# A nanobody against a HIT domain-containing protein, one mutant at a time

The target is a HIT domain-containing protein from Streptomyces, possibly one domain of a longer protein.

Target sequence: MCANDYTSDDIGWGILLRRGEAANAYLWRQGQVRGYCVLIHRGAPHVAEPTDLPEADAAAYWRDTLALGRALTAFYEPVKMNYSTLGNVVPHLHSHVCPRYAGESDPAPGGPLPWEVLGGGRQDEAQLLADASALRVLLGDA

Starting nanobody: QVQLVESGGGLVQAGGSLRLSCAASGSIGRVKNRGWYRQAPGKQRELVAAIVRKIKAVYADSVKGRFTLSRDNAKNTVYLQMNSLKPEDTAVYYCNVTGRNSYWGQGTQVTVSS

Backbone model:
């Protein structure tokens, strides 16, 4: 189900940034928030909840989350990072990791990003590839 | 608006050196990360080196140990010292200022002959 592309380098909705300890990190191609990323657990066959992970795997997933968050913080310099592990639509374990920016560029000041933000508009492909190149270096230069 | 002016590109034999400069003018705003990217024909633009979080330079693996990024804050200029150049370093080099938005220079050609 939701596991079909998380081991792939070439997926339509995202650009692979890192194959981490427990999860793959992707830069989202669409939407209205620059730097929006999705971290997808590689568990096979399927892991729905973070509480289903053995402690070592849960720690690895959290380390992958933090590595991504640090790279996004360093590169985009947001005012805040958001980390959301949901699953109401896609049950496989994944987390949304995204920067929040000051001022009029924040589509939901004071609250979580609305779901509609993920599907609106396309970001410039050349800029996304340049961002991905930089983020890959930051994630590899730990 | 931010304007970026690159200089220092050219033709050099393998093993040689070049120093690129990128002067920034206009309103920088909240822009904090300065860097260099490169693009060879038919390839994707890739990061070469950047200053992140005001103090740390990061480098692509292919250039570590050969390239050094530095800055002169009084002149609002960053420099890329490129030593031990190889033919695979041939590309258009673009300086960049990024954050919420990105700004790019027009590019400077670096050609390394074997």
């Amino acid at each position: 189900m939701c596991a079909n592309d998380y081991t792939s380098d070439d997926i339509g909705w995202g650009i692979l940034l890192r194959r981490g300890e427990a999860a793959n990190a992707y830069l989202w191609r669409q939407g209205q928030v620059r730097g929006y990323c999705v971290l997808i657990h590689r568990g096979a066959p399927h892991v729905a909840e973070p509480t289903d992970l053995p402690e070592a795997d849960a720690a690895a997933y959290w380390r992958d989350t933090l590595a991504l968050g640090r790279a996004l913080t360093a590169f985009y310099e947001p005012v805040k990072m958001n980390y959301s592990t949901l699953g109401n639509v896609v049950p496989h374990l994944h987390s949304h990791v995204c920067p929040r920016y000051a001022g009029e560029s924040d589509p939901a000041p004071g609250g979580p990003l609305p779901w509609e933000v993920l599907g609106g508009g396309r970001q410039d492909e050349a800029q996304l590839l340049a961002d991905a190149s930089a983020l890959r270096v930051l994630l590899g230069d730990a | 608006q931010v304007q970026l002016v690159e200089s220092g590109g050219g033709l050099v034999q393998a093993g040689g050196s070049l120093r690129l400069s990128c002067a920034a003018s206009g309103s920088i705003g909240r822009v904090k990360n300065r860097g260099w990217y490169r693009q060879a024909p038919g390839k994707q633009r890739e990061l070469v080196a950047a200053i992140v979080r005001k103090i740390k330079a990061v480098y692509a693996d292919s250039v570590k140990g050969r390239f050094t990024l530095s800055r002169d804050n009084a002149k609002n200029t960053v420099y890329l010292q490129m030593n031990s150049l190889k033919p695979e370093d041939t590309a258009v080099y673009y300086c960049n200022v990024t954050g919420r938005n990105s700004y790019w220079g027009q590019g400077t050609q670096v050609t390394v002959s074997s």

Residues are numbered sequentially along each chain shown, not by an antibody scheme. Every structure and every verdict on binding here is computed, a prediction from a score on a modelled interface, and none has been measured.

## R30S + K32A + S102G

The first mutant combines R30S, K32A and S102G, and it is inferior to the starting design by the score. Arg30, in CDR1, has no steady contact with the target before or after. Lys32, also in CDR1, packs against the target's Glu77 and forms a salt bridge with it; alanine loses both. In CDR3, Ser102 hydrogen-bonds to the target's Gln127, whereas glycine only grazes Gln127 and Arg34. A likely reason for the loss is that two polar side chains give up their partners, though the three mutations can't be separated here. The starting design remains the running best.

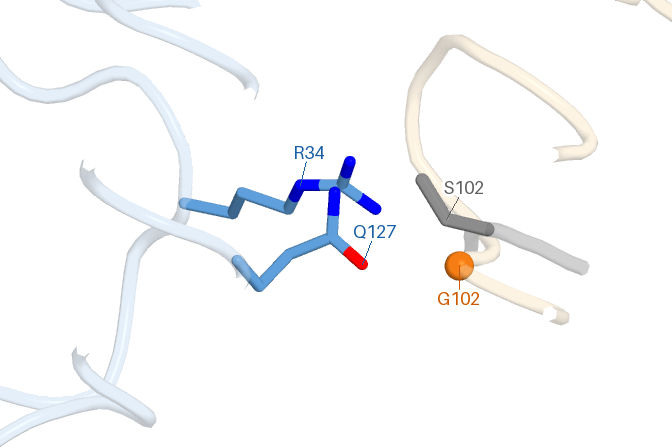
Close-up of S102G, with the old side chain in gray, the new one in orange and the target's Arg34 and Gln127 in blue. In every panel, a dashed line is a polar contact in that particular model; only those that persist from model to model count as bonds in the text.

## N33P + S102G

Here S102G returns alongside N33P, and the pair is predicted to weaken binding severely. In the running best, the side chain of Asn33 in CDR1 hydrogen-bonds to the target's backbone at Ala74 and Phe75. The model finds no placement of this mutant that it trusts, so its new contacts can't be read. Proline's side chain cannot form hydrogen bonds, which may be part of the problem, but S102G is present too. Neither mutation is kept.

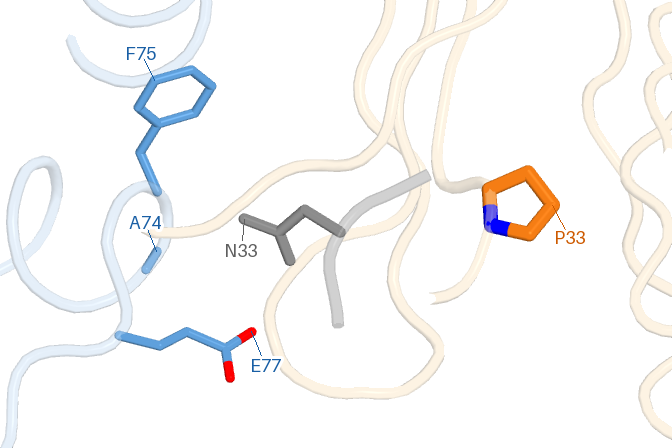
Close-up of N33P, laid onto the earlier design's pose, with the target's Ala74, Phe75 and Glu77.

## I55G

This mutant has a single mutation in CDR2, I55G, and it is superior to the starting design by the score. Neither isoleucine nor glycine at 55 has a steady contact with the target, so the change must act indirectly. Nearby, Val52 now packs on the target's Ala74, while Arg53 packs on Thr73 and pairs backbone to backbone with Ala74. In exchange, Asn33 loses its hydrogen bond to Ala74 and Val58 its packing on Val137. Perhaps glycine, small and flexible, lets the loop settle differently; the contacts alone don't settle it. I55G is carried forward.

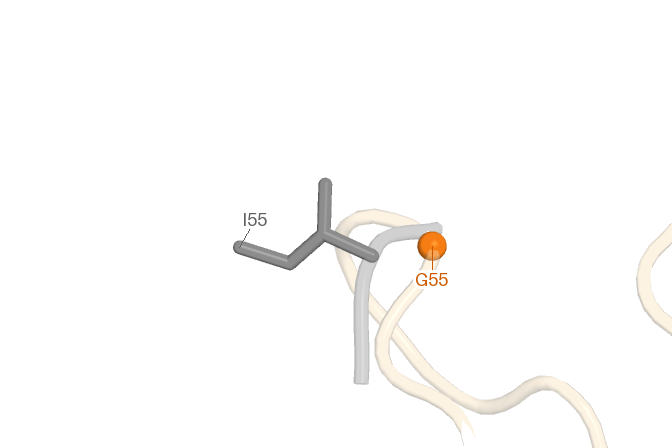
Close-up of I55G, where no target residue is close enough to be drawn.

## V58A

Trimming another CDR2 residue, V58A leaves the predicted binding about where it was. Val58 packs on the target's Leu138; the smaller alanine merely brushes Val137 and Leu138. Leu47, in the framework, also stops packing on Ser133. Those losses might suggest a weaker interface, yet the score hardly responds, so this valine's extra bulk seems to contribute little here. The running best still has Val58.

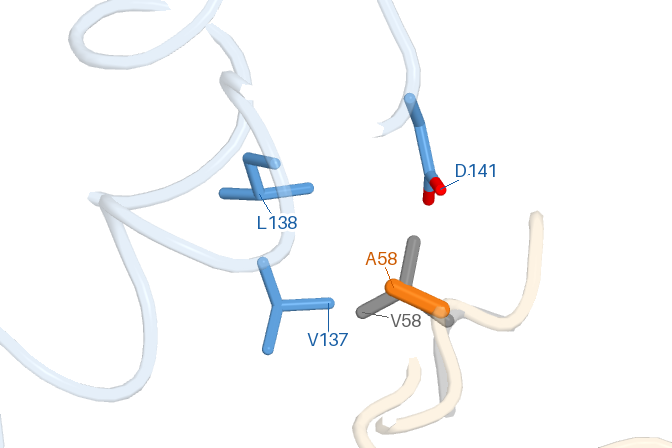
Close-up of V58A, with the target's Val137, Leu138 and Asp141.

## G99W + R100V

Two neighbours in CDR3 change together, G99W and R100V, and the modelled interaction gets weaker. Trp99 keeps the backbone hydrogen bond to the target's Arg34 and adds side-chain hydrogen bonds to the backbone of Tyr76 and Glu77, in place of glycine's backbone pairing with Phe75. Arg100 packs on Tyr101 and Ser105 and hydrogen-bonds to Ser105. Valine keeps the packing but, with a nonpolar side chain, not the hydrogen bond. That loss may outweigh what tryptophan gains, although the bulk at 99 could also be at fault. Both mutations are dropped.

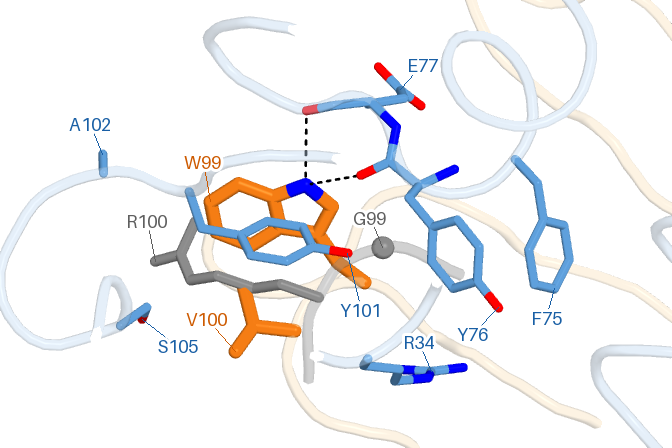
Close-up of G99W and R100V, with the target's Arg34, Phe75, Tyr76, Glu77, Tyr101, Ala102 and Ser105.

## V52W + N96T

This mutant pairs V52W in CDR2 with N96T in CDR3, and it is expected to hurt binding. Val52 packs on the target's Ala74 and Leu138; tryptophan keeps Leu138 but swaps Ala74 for Phe75. Position 96 has no steady contact either way. Around them, Asn33 regains its hydrogen bond to Ala74's backbone, Tyr37 gains one to Ala130's backbone, and Val58 packs on Val137 again. Arg53, however, loses its contacts with Thr73 and Ala74. Tryptophan's size may push this part of CDR2 out of place. The running best is unchanged.

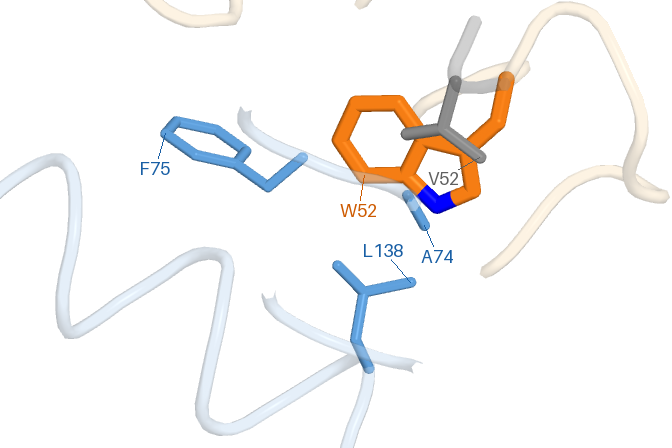
Close-up of V52W, with the target's Ala74, Phe75 and Leu138.

## V58F + Y59F

Next come V58F and Y59F, side by side in CDR2, with a large predicted loss. Phe58 still packs on the target's Leu138, and residue 59 grazes Val137 before and after. The damage shows next door: Val52 loses its packing on both Ala74 and Leu138, and Arg53 loses Thr73, gaining only a backbone hydrogen bond to Glu77. Since alanine at 58 was tolerated, crowding by the larger phenylalanine is a plausible cause, but the role of Y59F is not isolated. Neither is retained.

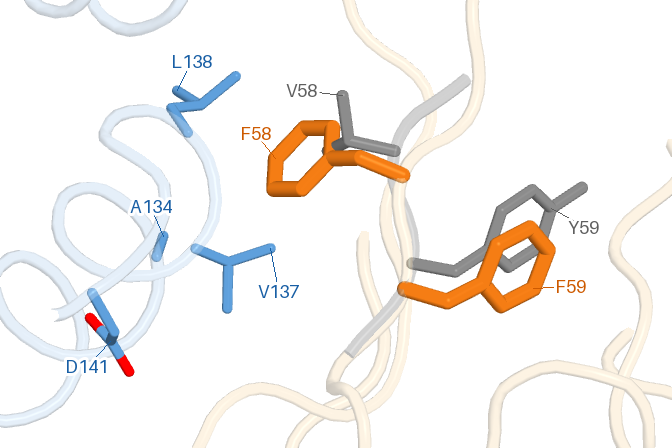
Close-up of V58F and Y59F, with the target's Ala134, Val137, Leu138 and Asp141.

## R53Y + R100K

With R53Y in CDR2 and R100K in CDR3, the mutant ranks below the running best by the score. Tyr53 preserves most of what arginine did: the backbone pairing with the target's Ala74 and the packing on Ala74 and Glu77, though not on Thr73. Position 100 changes more. Arg100 packs on Tyr101 and Ser105 and hydrogen-bonds to Ser105, while lysine makes no steady contact at all. Lysine carries the same positive charge, so charge alone probably isn't what makes arginine useful there. Both arginines stay.

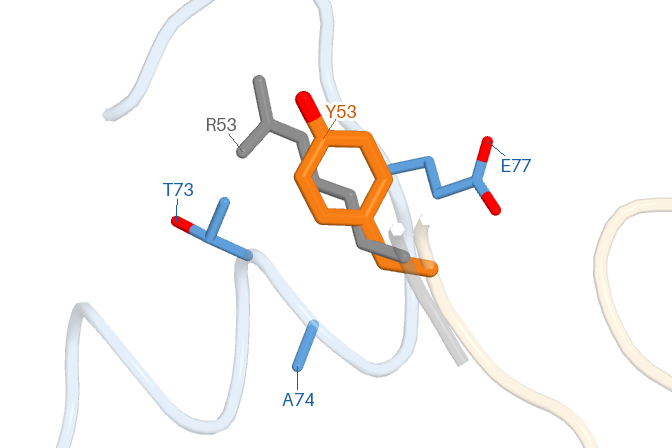
Close-up of R53Y, with the target's Thr73, Ala74 and Glu77.

## N96R + T98F

Both mutations, N96R and T98F, fall in CDR3, and together they are predicted to strengthen binding. Asn96 had no steady contact; Arg96 forms a salt bridge with the target's Asp131, though it also sits near the like-charged Arg34. Residue 98 packs on Phe75 as threonine and as phenylalanine, and the new aromatic ring offers a larger greasy surface to it, a likely benefit. Asn33 and Tyr37 gain hydrogen bonds to the backbone of Ala74 and Ala130, while Ser102 and Trp104 lose theirs to Gln127. The mutations enter the running best together, with credit still undivided.

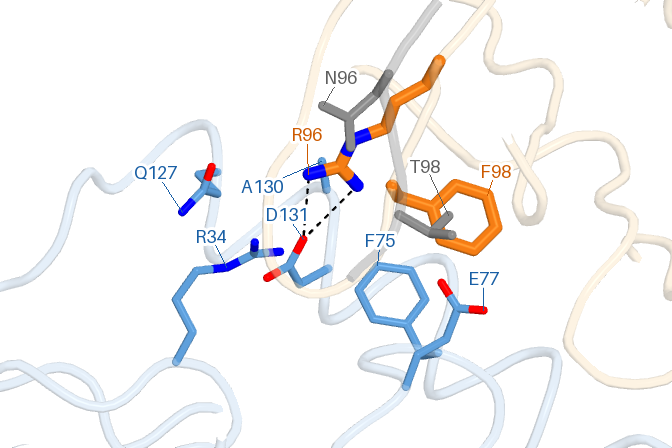
Close-up of N96R and T98F, with the target's Arg34, Phe75, Glu77, Gln127, Ala130 and Asp131.

## N33H + S102R

This mutant joins N33H in CDR1 to S102R in CDR3, and its modelled interaction is far weaker. Asn33 hydrogen-bonds to the backbone of the target's Ala74 and Phe75 and packs on Glu77; Ser102 now only skims Arg34 and Gln127. No trustworthy placement emerges for the mutant, so the replacements can't be judged by their contacts. One possible reason is that S102R brings a positive charge close to the target's own Arg34, but the change at 33 may matter as much. The running best stands.

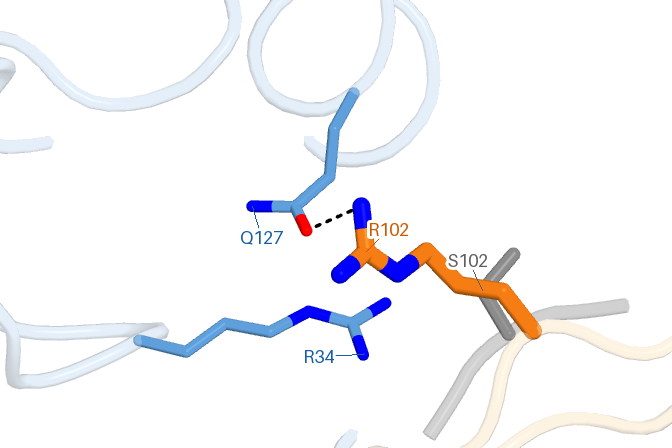
Close-up of S102R, with the target's Arg34 and Gln127.

## V52A + G99R

V52A in CDR2 and G99R in CDR3 make up this mutant, which is expected to be much worse than the running best. Val52 packs on the target's Ala74 and Leu138, and Gly99 offers a backbone hydrogen bond to Arg34. Again the model reaches no placement it trusts, leaving the fate of those contacts unknown. Arginine at 99 would put like charges near each other, a reasonable suspect, yet the shortened side chain at 52 can't be cleared. Both mutations are left behind.

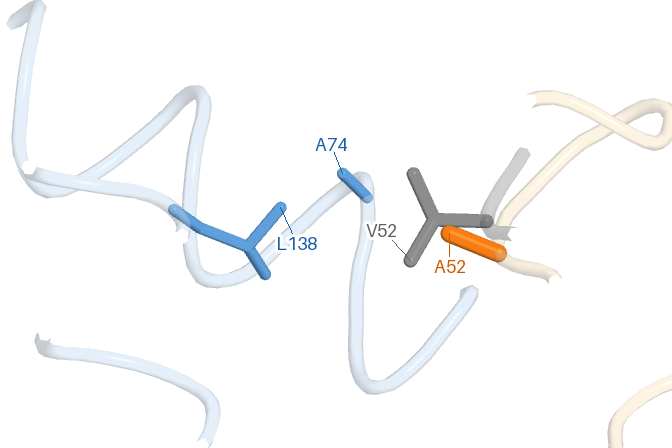
Close-up of V52A, with the target's Ala74 and Leu138.

## V58A + R96N

V58A gets a second test, now with R96N, which restores the original asparagine, and the score barely moves. Val58 packs on the target's Val137, Leu138 and Asp141; alanine keeps only Asp141. Asn96 gives up the salt bridge with Asp131, but also the uneasy closeness to Arg34, and those effects may roughly cancel. Arg53 gains a salt bridge with Glu77 and Ser102 a hydrogen bond to Arg34, while Val52 loses Leu138 and Gly99 loses Arg34. The result hints that Arg96 was not the main source of the earlier gain. Val58 and Arg96 remain in the running best.

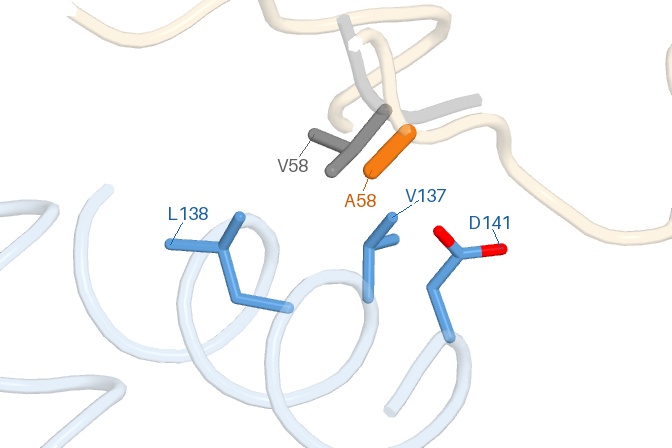
Close-up of V58A, with the target's Val137, Leu138 and Asp141.

## N33P + R100P

Two prolines enter at once, N33P in CDR1 and R100P in CDR3, for a steep predicted loss. Pro33 has no steady contact, so the hydrogen bonds to the backbone of the target's Ala74 and Phe75 disappear, as does the packing on Glu77. Pro100 retains the backbone hydrogen bond to Arg34 and the packing on Tyr101, but loses the backbone pairing with Tyr76 and the side-chain hydrogen bond to Ser105. The binder's own Arg34 gains a salt bridge with Glu77, evidently too little to compensate for so much lost hydrogen bonding. Neither proline is adopted.

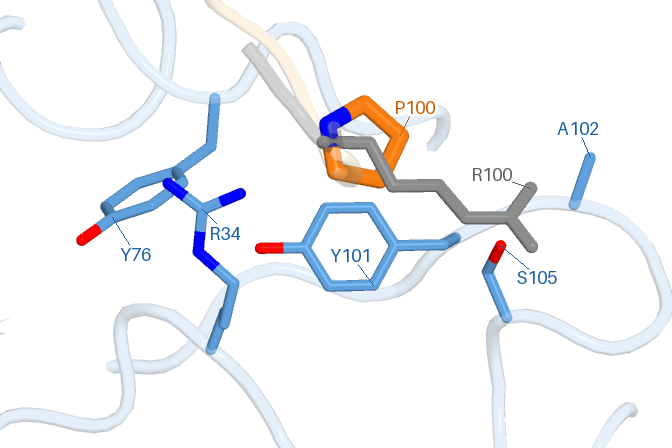
Close-up of R100P, with the target's Arg34, Tyr76, Tyr101, Ala102 and Ser105.

## K32A

K32A, seen earlier in company, is now tried alone, and it makes no real difference to the predicted binding. In the current running best, Lys32 only skims the target's Glu77, so alanine has little to lose; Leu47's packing on Ser133 also goes. The starting design had a salt bridge here, so this result doesn't show what K32A did in that setting. Lys32 stays in place.

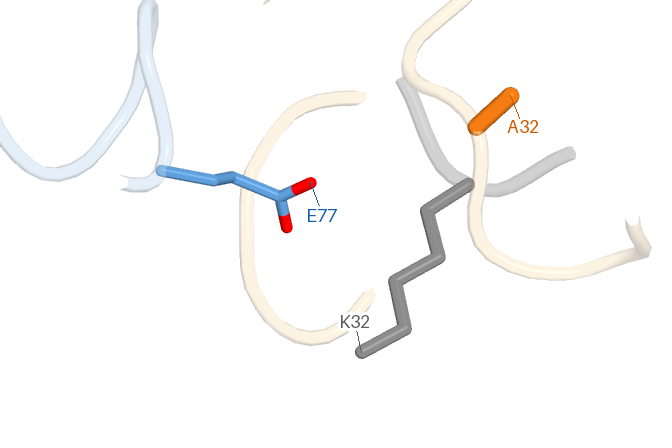
Close-up of K32A, with the target's Glu77.

## G29A + V52L + G99S

This mutant changes all three loops, with G29A in CDR1, V52L in CDR2 and G99S in CDR3, and it is superior to the running best by the score. Residue 29 has no steady contact before or after. Leu52 keeps Val52's packing on the target's Leu138 but not on Ala74. Ser99 keeps the backbone hydrogen bond to Arg34, and its side chain adds hydrogen bonds to Glu77 and to Tyr76's backbone. Arg53 also gains a salt bridge with Glu77, and Ser102 a hydrogen bond to Arg34, while Asn33 stops packing on Glu77. The small, polar serine is a likely contributor, but no mutation is isolated. All three are carried forward.

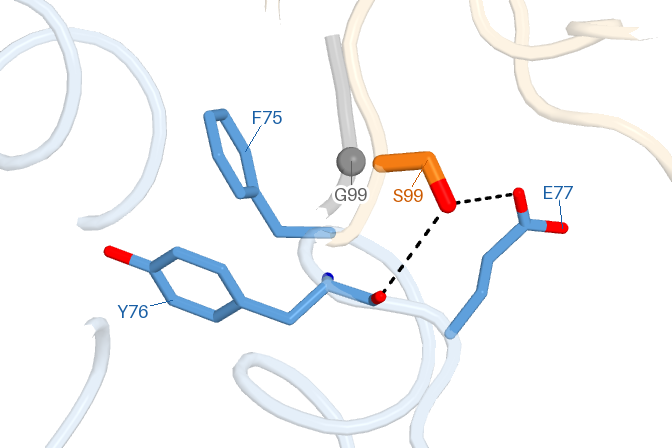
Close-up of G99S, with the target's Phe75, Tyr76 and Glu77.

## The best design overall

That last mutant is the best of the series. It carries G29A, V52L, I55G, N96R, T98F and G99S, and is predicted to bind far more strongly than the starting nanobody.

Final nanobody: QVQLVESGGGLVQAGGSLRLSCAASGSIARVKNRGWYRQAPGKQRELVAAILRKGKAVYADSVKGRFTLSRDNAKNTVYLQMNSLKPEDTAVYYCRVFSRNSYWGQGTQVTVSS

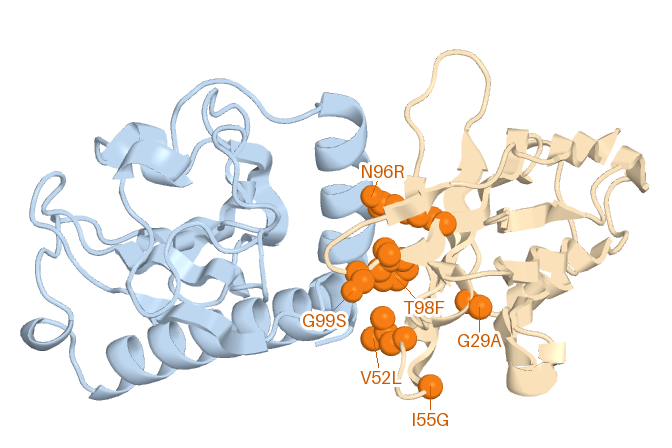
The whole final complex, with the target in pale blue, the binder in pale orange and the side chains that differ from the start as orange spheres.

## What this target wants from a binder

The predictions favor a polar side chain at 33 that can hydrogen-bond to the target's backbone at Ala74 and Phe75. Asparagine does this; proline and histidine came with large losses, always beside a second mutation.

In CDR3, they favor arginine at 100, near the target's Tyr101, Ala102 and Ser105. Valine, lysine and proline all appeared in weaker mutants, again never alone. An aromatic residue at 98 suits the target's Phe75, and a small polar one at 99 can reach Tyr76 and Glu77; tryptophan and arginine at 99 came with losses. Arginine at 96 can pair with Asp131, but seems optional.

In CDR2, a mid-sized greasy residue at 52 suits Leu138, since valine and leucine appear in the better designs and alanine and tryptophan in weaker ones. Position 58 tolerates valine or alanine, while phenylalanine is a risk. Glycine at 55 is the one gain seen in isolation, even though it touches nothing.

What to avoid, as far as the predictions go, is proline at 33 or 100, excess bulk in CDR2, and probably extra positive charge at 99 or 102, close to the target's Arg34.